Fitting a helical minibinder to a bacterial SPOR domain

The target is a SPOR domain-containing protein from Bradyrhizobium, and its binding site poses a problem of mixed chemistry. Valines and a phenylalanine lie among serines, glutamines and positively charged side chains, so a binder has to cover oily patches without stranding polar groups that water would otherwise satisfy.

The target sequence is: MKTAFTAWGQYPAATQAAPGAPDGNDSTGSYVVQVSSQRSEADAQASYKVLQDKFPGVLGAWAPIITRADAGTNGVFYRAAVGPFKTADEASQFCGTLKAAGGQCVVQRN

The starting binder, 73 residues long, is: SMEEIERLLELLAQAKDERTMRRIIREIKRVVRENGLEEEVREYSKPILFFIIQVKRQEGFPSLERLYRELFN

All the structures and binding changes here come from computation, with nothing measured at the bench. The binder meets the target mainly through its third helix. Each round makes replacements in the current lead, the best binder so far, which at first is the starting design.

Round 1 tries E39->R + I48->H + F50->H, all in helix 3. E39 has no steady contact, I48 grazes the target's S37 and Q38, and F50 rests on its N74 and F77. The predicted consequence is that binding worsens sharply. No reliable bound arrangement emerges, and the blame cannot be divided among the three.

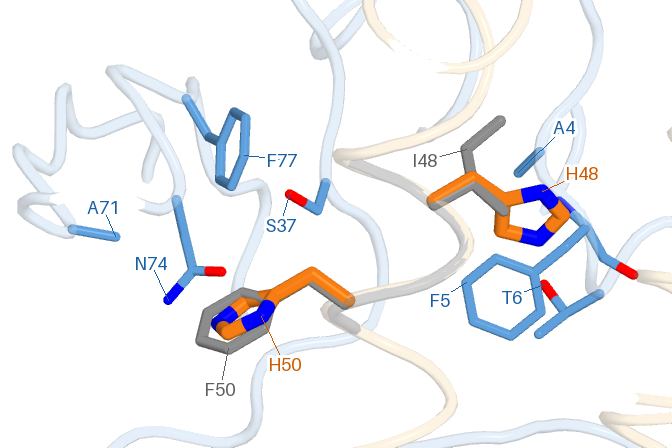
I48->H + F50->H on the lead's pose near the target's F5, S37, N74 and F77, with old side chains gray, new ones orange and target residues blue. Throughout, dashed lines are the polar contacts of just the one model drawn; the text counts only contacts that most of the models share.

Round 2 is P47->L + Y68->W. P47 sits against the target's Q38, R39 and F77 and makes a backbone hydrogen bond to its S37, while Y68, in helix 4, hydrogen bonds to its N74. If these go ahead, the current lead is predicted to remain by far the better binder. The variant has no dependable placement, perhaps because leucine lacks proline's compact ring or tryptophan lacks tyrosine's hydroxyl.

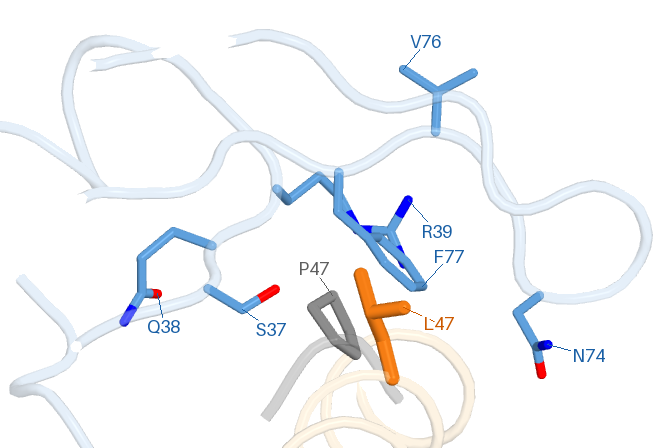
P47->L on the lead's pose, beside the target's S37, Q38, R39 and F77.

Round 3 brings Q14->R + Y44->L + F51->V. Q14, in helix 1, brushes the target's G102 and Q104, and Y44 its R39. F51 lies across the target's Q34, V35, S37, Q104, C105 and V106. Once these are introduced, the design becomes a much weaker binder in the model, with no trustworthy pose. Shrinking the well-connected F51 is the natural suspect, though it is not isolated here.

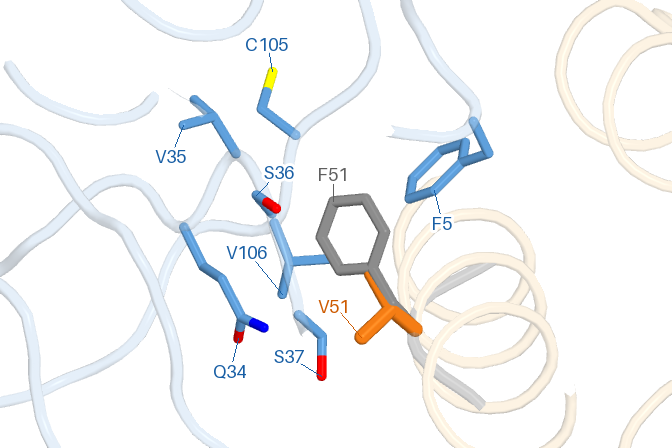
F51->V on the lead's pose, among the target's Q34, V35, C105 and V106.

Round 4 changes that same central residue alone, with F51->I. The variant's predicted grip loosens greatly, and its position becomes uncertain. Oiliness is evidently not enough: a flat ring probably spans these target strands in a way that a branched side chain cannot.

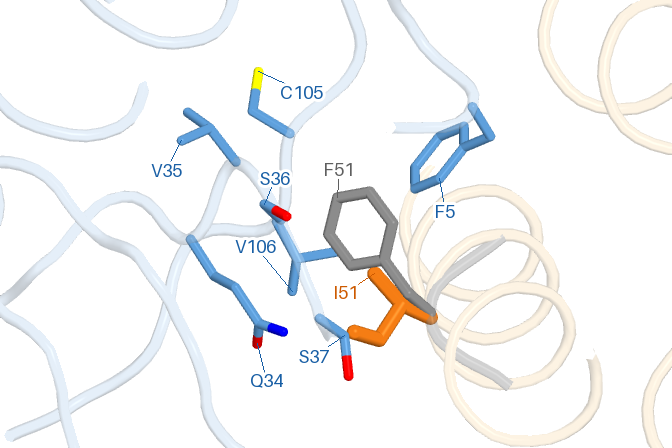
F51->I on the lead's pose, among the target's Q34, V35, C105 and V106.

Round 5 combines A13->H + Y44->S + F50->D. A13 nestles against the target's Q104 with a backbone hydrogen bond, Y44 skims its R39, and F50 covers its N74 and F77. Should these be made, recognition is expected to deteriorate badly. No convincing complex forms. Histidine may crowd a close approach, or aspartate may sit poorly beside an aromatic ring.

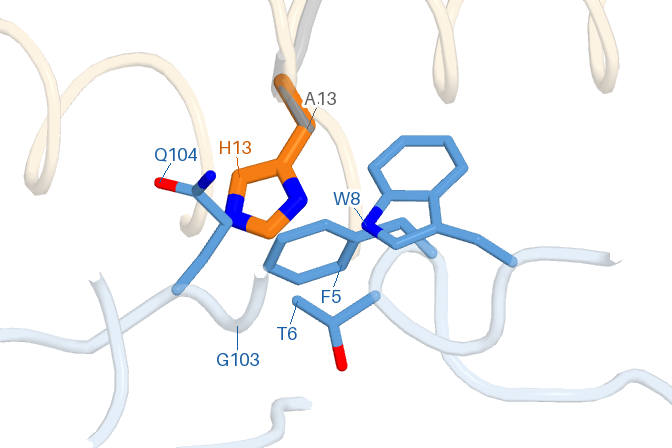
A13->H on the lead's pose, near the target's W8, G103 and Q104.

Round 6 pairs Q14->R + K46->L. Q14 only brushes the target's G102 and Q104, whereas K46 touches its N74 and hydrogen bonds to the backbone of its T73. This time predicted binding improves, and the variant becomes the current lead. R14 grazes the target's W8 and G9, and L46 its F77. Elsewhere, Y44 now meets the target's K2, and F51 and I52 reach its W8. The gain may come from engaging the target's N-terminal loop, though neither replacement can claim it alone.

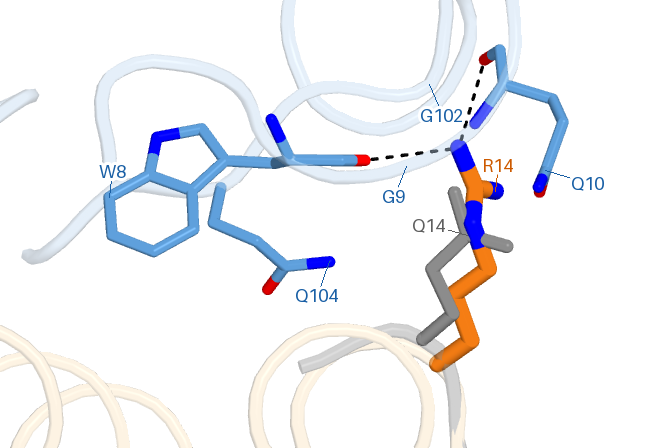
Q14->R near the target's W8, G9, G102 and Q104.

Round 7 is V55->I, in helix 3, where valine presses on the target's Q104 and C105. If it goes ahead, the lead is predicted to stay well in front. The variant cannot be placed reliably, which suggests there is no room for even one more carbon.

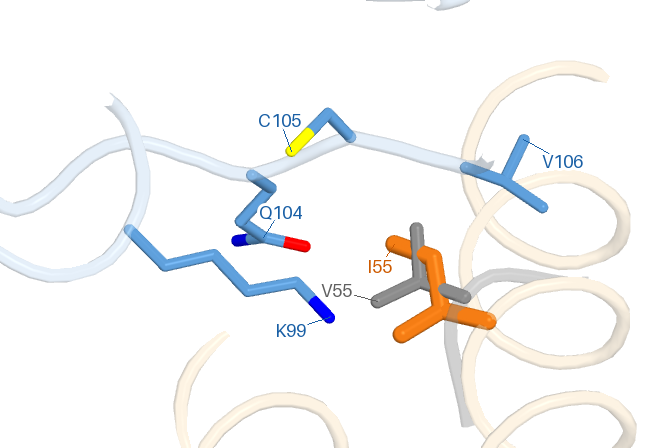
V55->I beside the target's K99, Q104, C105 and V106.

Round 8 tests E43->D + Q58->E. E43 hardly touches the target's R39, while Q58 lies on its V106 and V107 and hydrogen bonds to the V107 backbone. With these introduced, modelled binding becomes much weaker and no clear pose remains. Glutamate lacks glutamine's hydrogen bond donor, a plausible cause, although shortening E43 could also contribute.

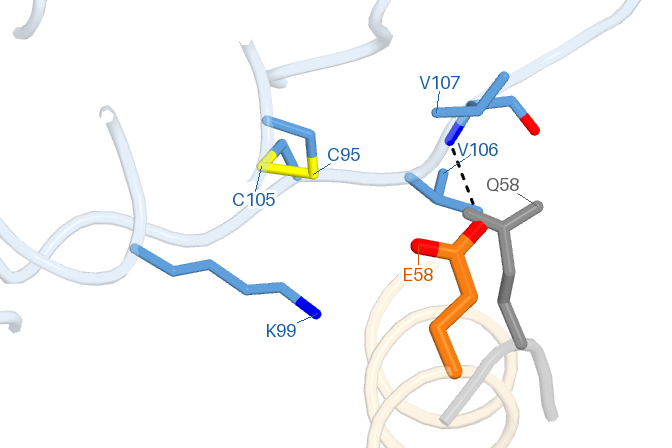
Q58->E beside the target's K99, V106 and V107.

Round 9 tries F50->H by itself, where the phenylalanine now rests on the target's F77. The predicted grip tightens, and this becomes the lead. H50 keeps the F77 contact and L46 picks up the target's N74, while F51 and I52 lose its W8. A smaller, more polar ring may suit this spot, but the contacts do not clearly explain the gain. The same replacement was part of round 1, so a losing combination need not condemn each member.

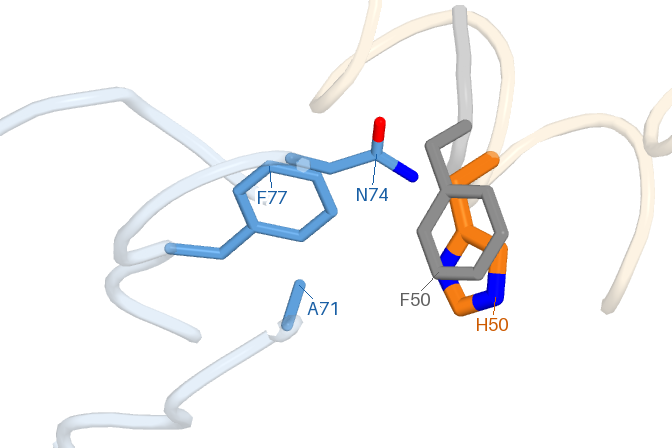
F50->H near the target's A71, N74 and F77.

Round 10 makes T20->E in helix 2, where threonine has no steady target contact. Recognition is expected to continue about unaltered. Glutamate finds no partner either, and the lead keeps T20.

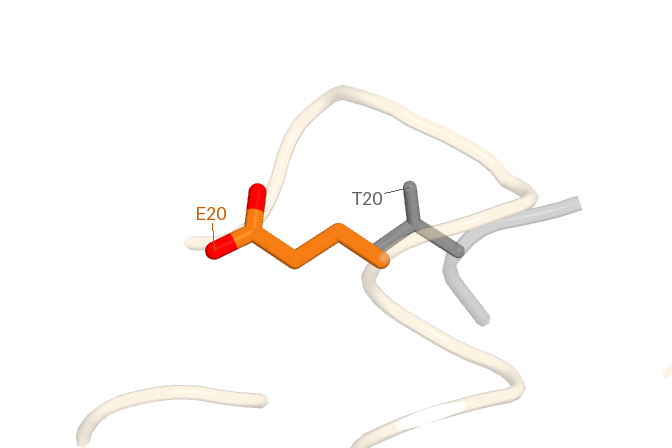
T20->E, with no target residue close enough to draw.

Round 11 is I52->L + V55->A + S63->G. V55 presses on the target's Q104 and C105, while neither I52 nor S63, in helix 4, has a steady contact. The prediction is that binding improves greatly, and all three pass into the lead. L52 settles on the target's W8 and Q104, A55 only skims the surface around its C105, and G63 makes no steady contact. I48 also gains the target's W8, and E43 forms a salt bridge with its R39. Less bulk at 55 and a differently branched side chain at 52 may let the helix seat better, though the credit cannot be separated.

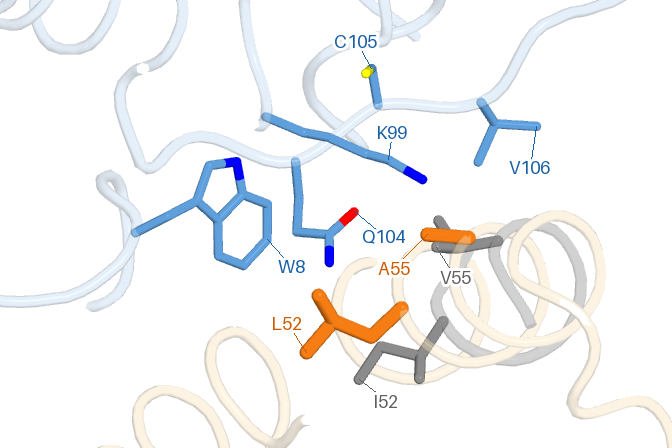
V55->A + I52->L near the target's W8, K99, Q104 and C105.

Round 12 tries L9->V + E43->L + A55->V. L9, in helix 1, touches the target's F5, E43 pairs with its R39, and A55 lightly meets its K99 and Q104 through V106. If these go ahead, the lead is predicted to remain much the better binder. V9 loses its contact, L43 keeps only a backbone hydrogen bond, and V55 again presses on the target's Q104 and C105. I48 and L52 let go of the target's W8, and E59 loses a hydrogen bond to its Q104. The missing salt bridge, poorer packing and renewed bulk could each be responsible.

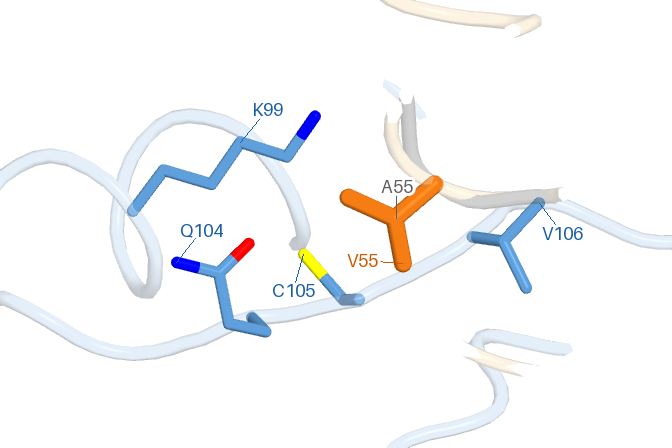
A55->V beside the target's K99, Q104, C105 and V106.

Round 13 is Q54->M, where glutamine leans on the target's V106. Once it is introduced, the binder is predicted to be neither appreciably tighter nor weaker. Methionine makes the same contact, so the amide seems dispensable, but the lead keeps Q54.

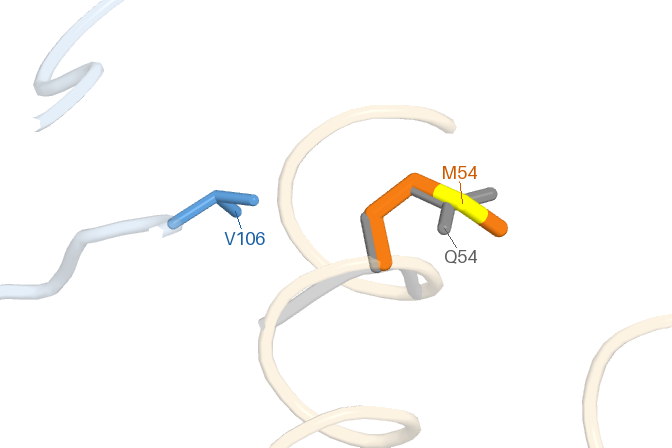
Q54->M beside the target's V106.

Round 14 combines E10->F + P47->Y + E59->H. E10 grazes the target's F5, and P47 fits against its S37 through R39 and F77. E59 forms a salt bridge with the target's K99 and a hydrogen bond with its Q104. The modelled grip loosens drastically, leaving no credible pose. Tyrosine may overfill proline's niche, and histidine cannot offer lysine a negative charge.

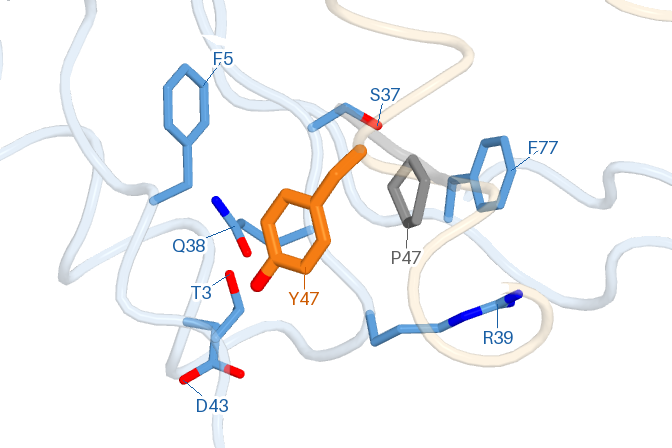
P47->Y on the lead's pose, among the target's S37, Q38, R39 and F77.

Round 15 brings I48->A + F51->K + Q54->E. I48 touches the target's F5 and W8, F51 spans its W8 and central strands, and Q54 meets its V106. Should these be made, predicted recognition deteriorates severely, with no settled placement. Stripping away nonpolar surface while adding charges to the interface is the likely cost, and it fits the earlier sensitivity of F51.

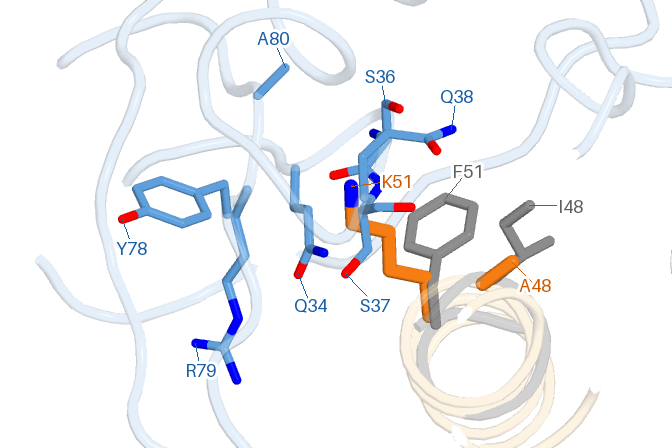
F51->K + I48->A on the lead's pose, near the target's Q34, S36, S37 and R79.

Round 16 is E10->I, in helix 1, where glutamate just reaches the target's F5. Here predicted binding roughly holds, and the lead is unchanged. I10 touches the target's A7 while P47 loses its backbone hydrogen bond to the target's S37, perhaps an even trade.

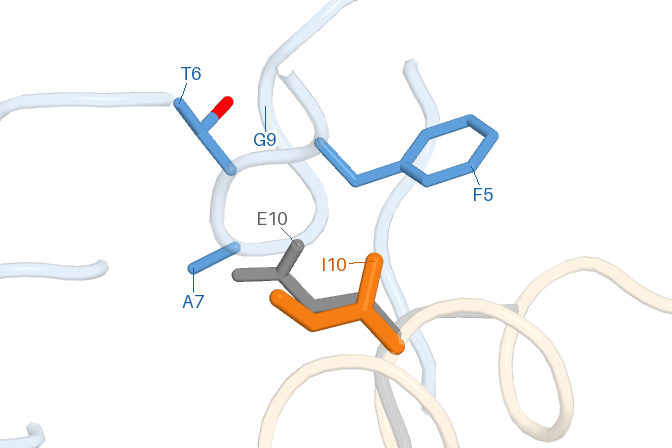
E10->I near the target's F5, T6, A7 and G9.

Round 17 makes F61->Y, in a binder loop with no steady target contact. If it goes ahead, the lead is expected to be roughly matched, so F61 stays. The added hydroxyl finds no partner on the target. The P47 hydrogen bond disappears again, suggesting it matters little.

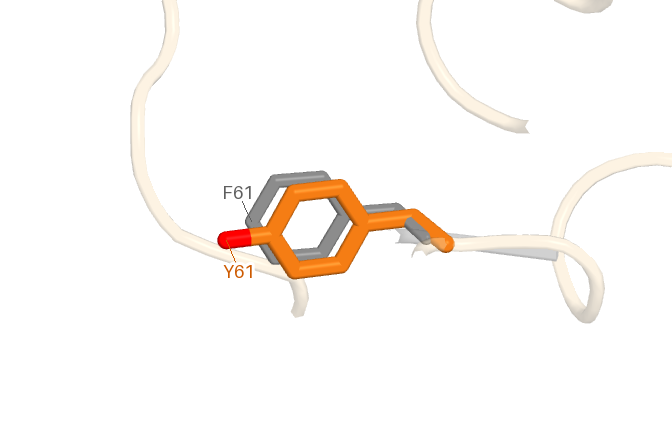
F61->Y, with no target residue close enough to draw.

The best design overall is the round 11 lead, carrying Q14->R + K46->L + F50->H + I52->L + V55->A + S63->G. It is predicted to bind far better than the start, with a confidently modelled interface.

Its sequence is: SMEEIERLLELLARAKDERTMRRIIREIKRVVRENGLEEEVREYSLPILHFLIQAKRQEGFPGLERLYRELFN

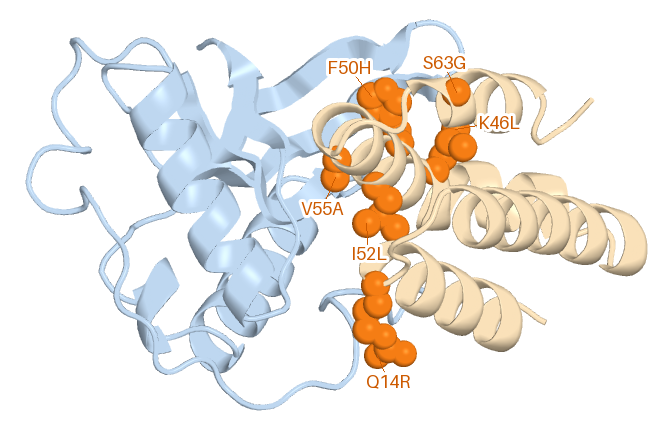
The final complex, with the target pale blue, the binder pale orange and side chains that differ from the start as orange spheres.

For this target, the predictions favor a helix anchored by phenylalanine at binder position 51, lying over the target's V35, C105 and V106. Around it they favor histidine at 50 against the target's F77, nonpolar side chains at 48 and 52 against its W8, and a small residue at 55. The preferred design also keeps a compact P47, acidic E43 and E59 facing the target's R39 and K99, and Q58 bonding to its V107 backbone, although these were only changed in combinations. Binder positions 10, 20, 54 and 61 look tolerant of the single replacements tried. The clearest things to avoid are losing the ring at 51 and adding bulk at 55, with more tentative warnings against enlarging 47 or removing those polar partners.